The target is a DUF2780 domain-containing protein from an Ignavibacteriota bacterium. Its site is a mostly helical surface with some loop residues, and the binder is a nanobody (VHH).

Target sequence: MKKIKNIIPVLALSLILLNGCSSLNVGEGLTKIISKQLGVTDVQALGGVGAILTLAQQKLAKGDFDKLAKIIPGSESYLNIAKLVGKLTGPVNSVSDLAPAFKNLGMDAGKIGEFVPAVTNYASMAGGSGIADMLGNVLK

Starting nanobody: QVQLVESGGGLVRTGGSLRLSCAASGSDVSSFVAKWYRQAPGLQREWIATIVTSGIIDYASSVEGRFTGSRENEETVYLYLNNLEPEDTAVYYCEVLQIRYMKTYWGQGTQVTVSS

A model of the two together, with the target as the first chain:
């Protein structure tokens, strides 16, 4: 599949992957998507998503975070691992504040830039552009 | 699917020790978070410990210093119960989060009874 070499097959593959992610990945966990796409361990994916969700939880109104949590099943587990492994226990105000947690998870701070769009893209596919925009605004 | 088997419960005297195990079997059990809970008769289930694949372990304050978690391999975790007291009498449960799929599984529990 990823070996299609024509520009049209690449564009069609991108559209198929997006639609495929909508239909095939609705039942797949965000952790699996992240670990596979970014080449990180399952614990790193779990904790990195958890770090992003911690920032979202502290920046969004509770009702808005609850909407996000409905489209990301297991959000409590993500948050727990960010705390436990990432040592993310204090207030966070921006994406750059997540750097110590990523380091504790064994990831370079540059991985934050890869996780943010992966999580917002998942939120867009699972819950629509409104939830994704809301999440994207607090992750700036 | 993942199946969980807790074992290692039993009857022990005050001050004794037991080793509980939680064995996960089935497809794709290479990464998980294990949590230990206990439930004494008439009480609510109490979280005791969390054991991550990376080896990081967290304990409830009620058991810290007496209970020690460890991970044997990708499929099995232990909880060492030391210096047991009658108040530790409970059914001990393992909950496993299969990280890749974000699915949780529970065992049926193993009885620990601590006699005076």
């Amino acid at each position: 599949m990823k070996k299609i070499k024509n520009i049209i097959p690449v564009l069609a593959l991108s559209l198929i992957l997006l639609n495929g992610c909508s239909s095939l990945n609705v039942g797949e966990g965000l952790t699996k998507i992240i670990s596979k796409q970014l080449g990180v361990t399952d614990v790193q994916a779990l904790g990195g998503v958890g770090a992003i969700l911690t920032l979202a939880q502290q920046k969004l109104a509770k009702g808005d975070f609850d909407k996000l949590a409905k489209i990301i099943p297991g959000s409590e587990s993500y948050l727990n691992i960010a705390k436990l492994v990432g040592k993310l226990t204090g207030p966070v105000n921006s994406v750059s504040d997540l750097a110590p947690a990523f380091k504790n998870l064994g990831m370079d701070a540059g991985k934050i830039g890869e996780f943010v769009p992966a999580v917002t893209n998942y939120a867009s596919m699972a819950g629509g552009s409104g939830i994704a925009d809301m999440l994207g605004n607090v992750l700036k | 699917q993942v199946q969980l088997v807790e074992s290692g419960g039993g009857l022990v005297r005050t001050g004794g020790s037991l080793r509980l195990s939680c064995a996960a079997s089935g497809s794709d059990v290479s990464s998980f978070v294990a949590k230990w809970y206990r439930q004494a008769p008439g009480l609510q289930r109490e979280w005791i410990a969390t054991i991550v694949t990376s080896g990081i372990i967290d304990y409830a304050s009620s058991v810290e210093g007496r209970f020690t978690g460890s991970r044997e391999n990708e499929e099995t975790v232990y909880l060492y119960l030391n210096n047991l007291e009658p108040e530790d009498t409970a059914v001990y449960y393992c909950e496993v989060l299969q990280i890749r799929y974000m699915k949780t599984y529970w065992g049926q529990g193993t009885q620990v009874t601590v006699s005076s």

All structures and outcomes here are computed, and none is confirmed by experiment. Numbering runs sequentially along each chain and follows no antibody scheme.

At the start, the binder's S31, in CDR1, hydrogen-bonds to target D42. In CDR2, V52 touches target V43, while T50, I56 and D58 gather around target L84. CDR3 residues I99 to M102 meet target K32, D42, L46, G74 and Y78. Each trial makes substitutions in the baseline, the best nanobody so far, and is compared with it.

Trial 1. What does S31G/L97T/I99V, spanning CDR1 and CDR3, do to the starting design?

Result: Predicted binding is reduced. In the baseline, S31 hydrogen-bonds to target D42, L97 grazes target S77, and I99 rests against target D42 and L46. The variant cannot be placed reliably. Losing the serine hydroxyl or shortening the nonpolar side chains could matter, but their effects are not separated here.

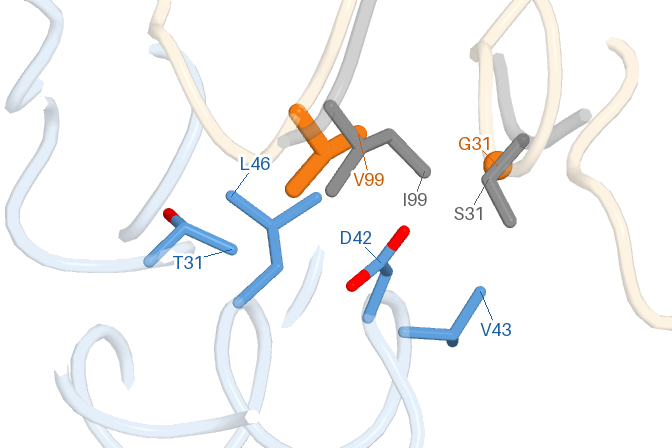
I99V and S31G are overlaid on the earlier pose near target T31, D42, V43 and L46, with old side chains gray, new ones orange and target residues blue. Here and below, any dashes link polar atoms that lie close in one sampled model; only those that persist from model to model count as bonds in the text.

Trial 2. How does the design fare with R100L in CDR3?

Result: It is expected to be a weaker binder. R100 forms a salt bridge with target D42 and a backbone hydrogen bond with target K32, and lies against both. Leucine cannot supply the charge pair, which may be why no dependable pose emerges in this background.

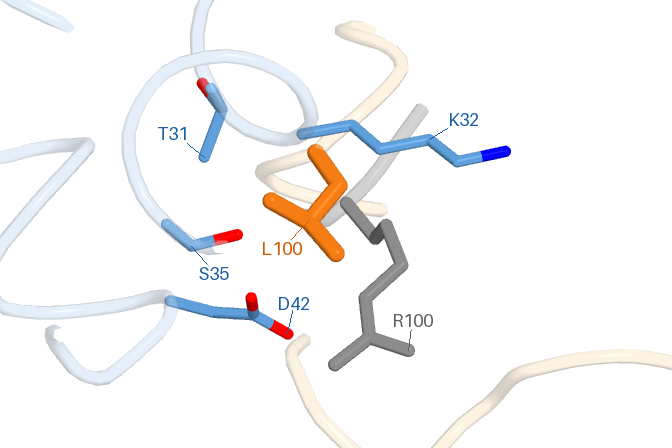
R100L is overlaid on the earlier pose beside target T31, K32, S35 and D42.

Trial 3. What follows from I56T/R100M/M102D, across CDR2 and CDR3?

Result: Predicted binding is reduced, so the starting design remains the baseline. There, I56 covers target L84 and V85, R100 pairs with target D42, and M102 nestles against target L46, G74 and Y78. The variant's placement is uncertain. It removes a positive charge and puts polar groups where nonpolar surfaces meet, and any of these changes could contribute.

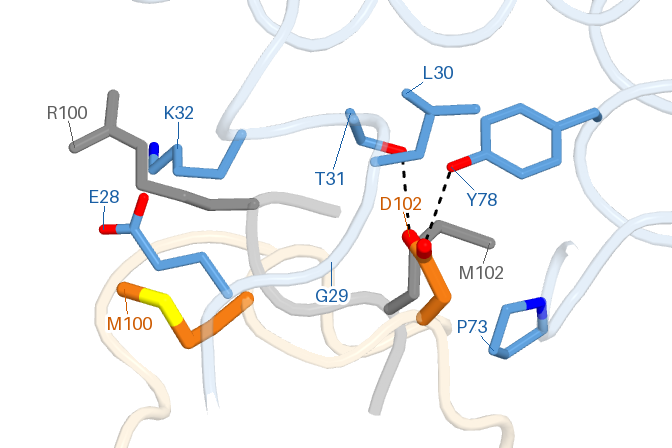
M102D and R100M appear with target residues including T31, K32, P73 and Y78.

Trial 4. What is the effect of S54D in CDR2?

Result: Predicted binding is improved, and S54D enters the baseline. Neither serine nor aspartate keeps a consistent contact with the target, so the contacts do not explain the gain. An effect on loop shape or longer-range electrostatics is possible.

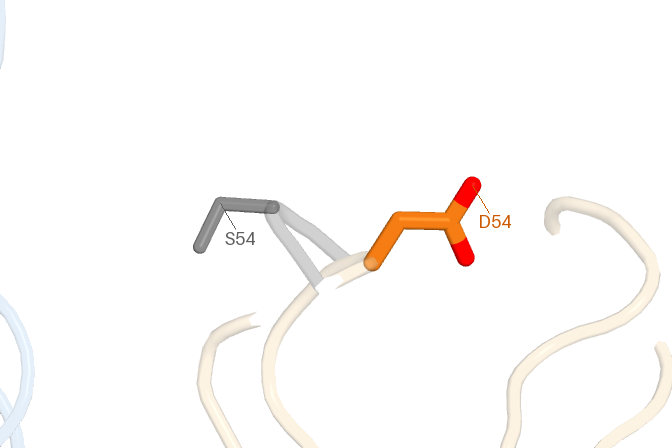
S54D is shown with the old binder overlaid on the new pose and no target residue close enough to draw.

Trial 5. How does G55A, at the next CDR2 position, affect the design?

Result: The variant is expected to be a stronger binder, and G55A is carried forward. Position 55 makes no lasting target contact before or after, but contacts change in CDR3. Y101 gains a hydrogen bond and packing with target K32, and M102 trades target T31 for S77. Alanine allows fewer backbone conformations than glycine, so it may steady CDR2 and adjust how the whole binder sits.

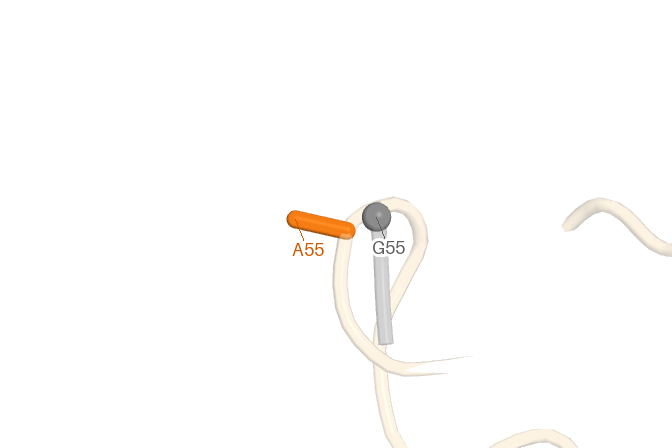
G55A is shown with no target residue within drawing range.

Trial 6. What happens with S30G/R100L/Y101T, in CDR1 and CDR3?

Result: Predicted binding is improved, and all three substitutions join the baseline. R100's salt bridge to target D42 and backbone hydrogen bond to target K32 give way to L100 lying against target T31, K32 and D42. T101 loses the tyrosine's hold on target K32, and G30 loses a marginal contact with target D42.

Leucine plausibly suits the carbon-rich parts of these polar target side chains. Yet R100L alone reduces predicted binding in trial 2, so its effect seems to depend on its companions or on S54D/G55A. No single substitution can take the credit.

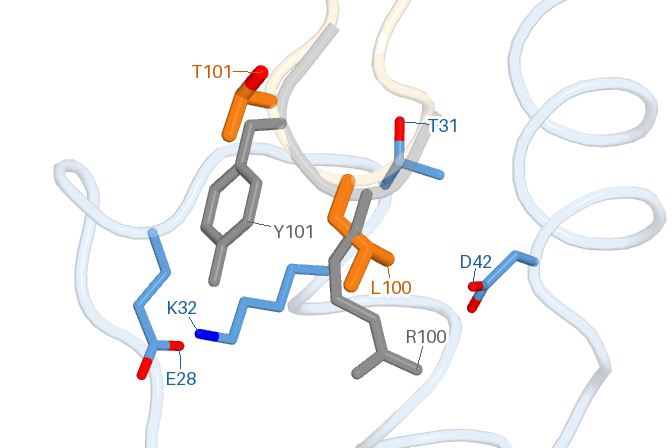
R100L and Y101T appear beside target E28, T31, K32 and D42.

Trial 7. What does T50Y do in CDR2?

Result: Predicted binding is greatly reduced. T50 touches target L84, and tyrosine keeps that contact while also reaching target I81. The added contact does not explain the loss, though the large ring may be hard to accommodate where a compact threonine fits.

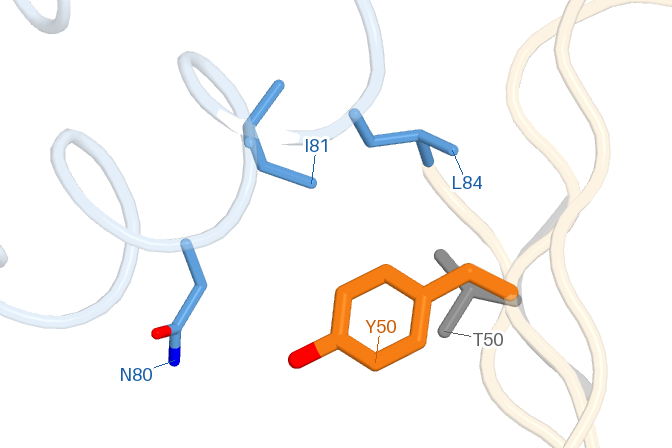
T50Y appears with target N80, I81 and L84.

Trial 8. How does the baseline respond to I56Q in CDR2?

Result: This variant is expected to be a much weaker binder. I56 lies on the hydrophobic pair of target L84 and V85, whereas the glutamine variant has no trustworthy pose. A flexible side chain ending in a polar amide is probably a poor cover for that patch.

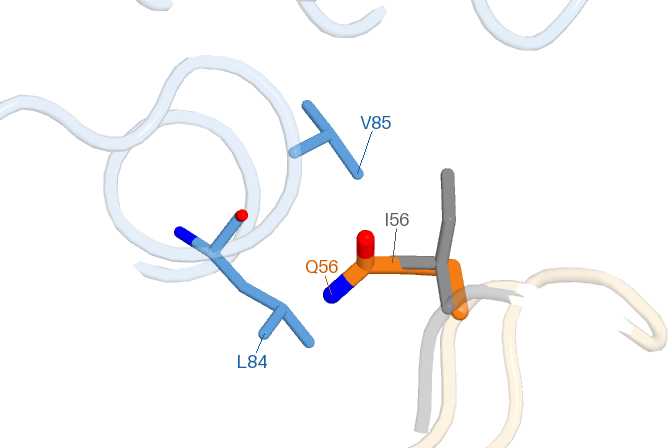
I56Q is overlaid on the earlier pose next to target L84 and V85.

Trial 9. What comes of L97Q in CDR3?

Result: Predicted binding is sharply reduced. L97 leans on target S77, and glutamine hydrogen-bonds to it instead. The binder also shifts, parting T50 from target L84 and M102 from target S77. The new bond apparently fails to repay the lost packing, perhaps because both polar groups can bond just as well to water.

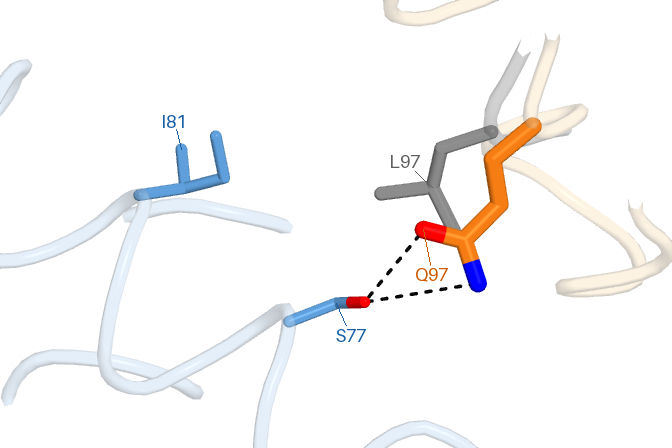
L97Q appears beside target S77 and I81.

Trial 10. How does I99F, in CDR3, compare with the baseline?

Result: A much weaker binder is expected. Both side chains touch target D42 and L46, but F99 lacks the backbone hydrogen bond that I99 makes to target T31. L100 gains a backbone hydrogen bond with target G29 while losing its packing against target T31 and D42, and T50 leaves target L84. The bulkier ring seems to push the loop into a less favorable arrangement.

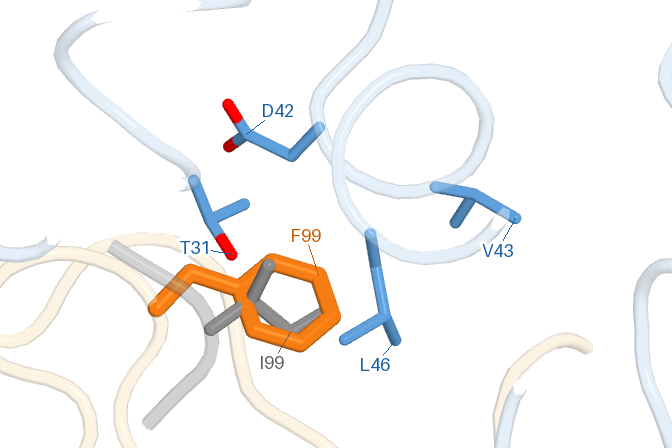
I99F appears among target T31, D42, V43 and L46.

Trial 11. What is the effect of I56Y/D58E/L100I, across CDR2 and CDR3?

Result: Predicted binding is greatly reduced. In the baseline, I56 meets target L84 and V85, D58 meets target L84, and L100 meets target T31, K32 and D42. The variant's pose is too uncertain to assign contacts. D58E preserves charge and L100I preserves nonpolar character, but all three substitutions alter shape, and any could disturb the fit.

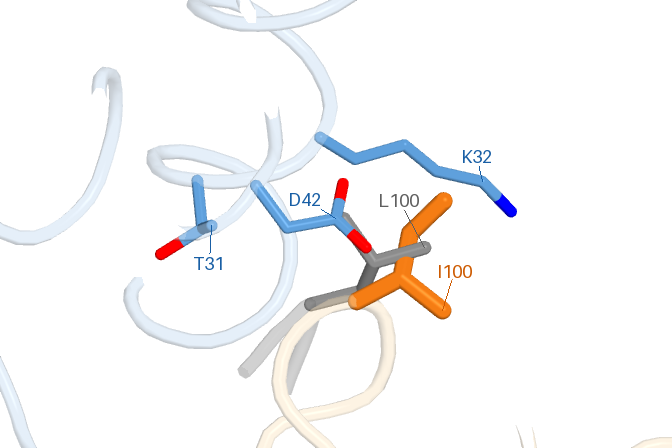
L100I appears with target T31, K32 and D42.

Trial 12. How does the design fare with T50N/I99E/L100S, also in CDR2 and CDR3?

Result: It is expected to be a far weaker binder. The original residues supply packing: T50 against target L84, I99 against target D42 and L46, and L100 against target T31, K32 and D42. With the more polar set, no reliable placement is found. Repulsion between E99 and target D42 is plausible, as is the cost of lost nonpolar surface, but neither is isolated.

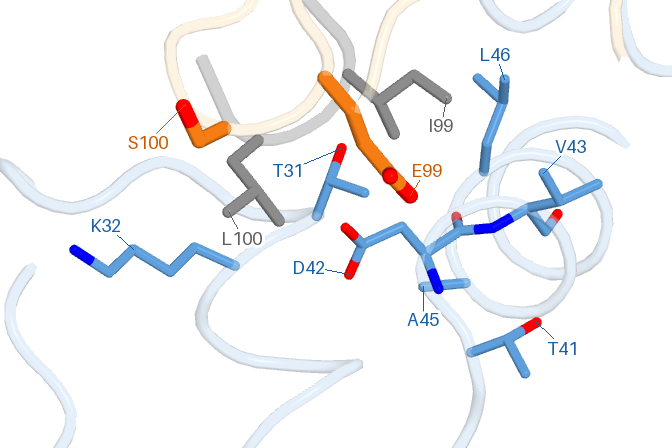
I99E and L100S are overlaid on the earlier pose near target residues including T31, K32, D42 and L46.

Trial 13. What happens with D58R in CDR2?

Result: Predicted binding is reduced by a wide margin. D58 sits against target L84, while the arginine variant's position is unresolved. The substitution lengthens the side chain and reverses its charge near target K87, so crowding or repulsion may be responsible, although D58 shows no salt bridge to that lysine.

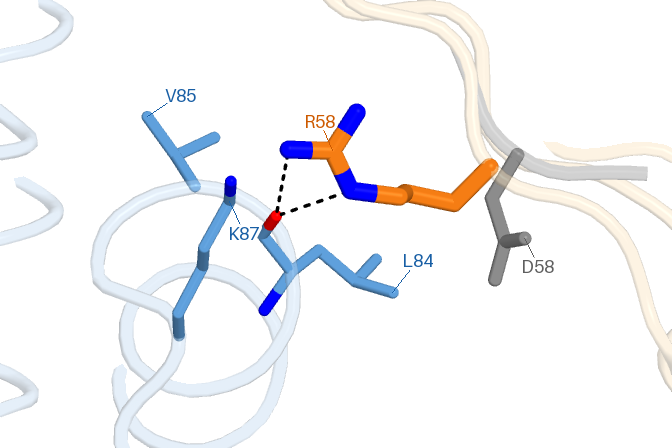
D58R appears near target L84, V85 and K87.

Trial 14. What does I99V, in CDR3, do on its own?

Result: The variant is expected to be a weaker binder. Valine retains the backbone hydrogen bond to target T31 and still touches target D42 and L46. With the partners unchanged, the likeliest inference is that a side chain one carbon smaller fills the space less well. The loss is milder than with phenylalanine, suggesting that isoleucine is close to the preferred size.

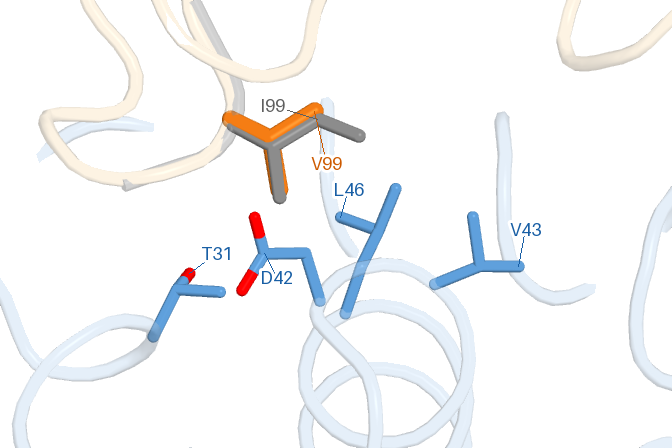
I99V appears among target T31, D42, V43 and L46.

Trial 15. What follows from T53A in CDR2?

Result: Predicted binding is greatly reduced. T53 has no persistent target contact, yet the alanine variant cannot be positioned with confidence. Direct contacts offer no explanation. Threonine may help shape the loop that presents the binder's V52 and I56.

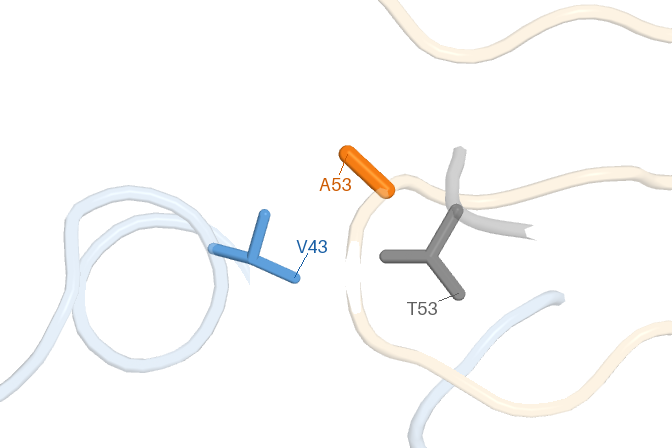
T53A appears with target V43.

Trial 16. How does S31A, in CDR1, affect the design?

Result: A much weaker binder is expected. S31 touches target D42 and hydrogen-bonds to it, and the alanine variant has no dependable pose. Since alanine differs only in lacking the hydroxyl, that bond probably helps anchor CDR1. This also fits trial 1, where S31G is among the substitutions.

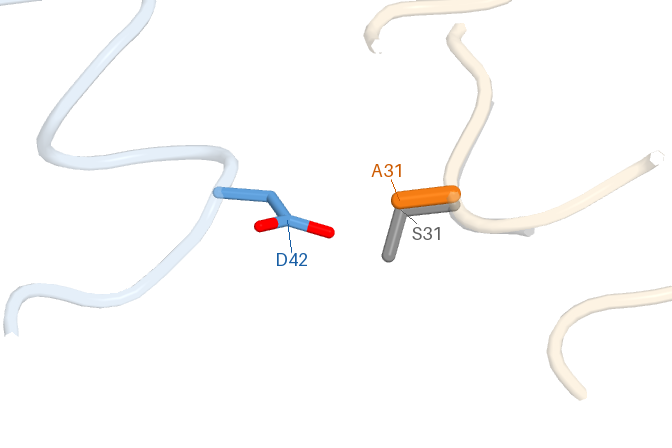
S31A is overlaid on the earlier pose beside target D42.

The best design overall is the one from trial 6, carrying S30G/S54D/G55A/R100L/Y101T. It is expected to be a much stronger binder than the starting nanobody, though its interface is predicted with only moderate confidence.

Final nanobody: QVQLVESGGGLVRTGGSLRLSCAASGSDVGSFVAKWYRQAPGLQREWIATIVTDAIIDYASSVEGRFTGSRENEETVYLYLNNLEPEDTAVYYCEVLQILTMKTYWGQGTQVTVSS

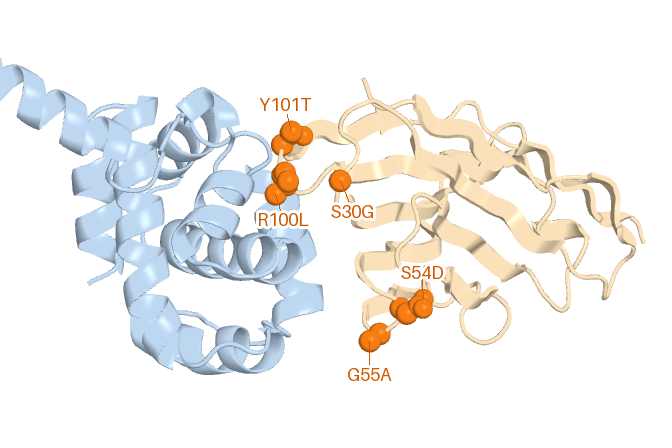
The final complex is shown with the target pale blue, the binder pale orange and the side chains that differ from the start as orange spheres.

Against this target, the predictions favor closely fitted nonpolar packing supported by hydrogen bonds. Around target D42 and L46, they favor a small hydroxyl side chain at binder position 31 and isoleucine at 99, with its backbone bond to target T31. L97 lies against target S77 and is preferred to glutamine. M102 spans target L46, G74, S77 and Y78, though it is never varied alone. Leucine at 100 covers target T31, K32 and D42, but is favored only alongside the other retained substitutions.

Around target I81, L84 and V85, the predictions favor compact T50, hydrophobic I56 and short, acidic D58, with the binder's V33 and V52 adding packing. They also favor T53, D54 and A55 in CDR2, although none holds a steady contact with the target. They argue against aromatic bulk at binder positions 50 and 99, a smaller side chain at 99, polar amides at 56 and 97, arginine at 58, and alanine at 31 or 53.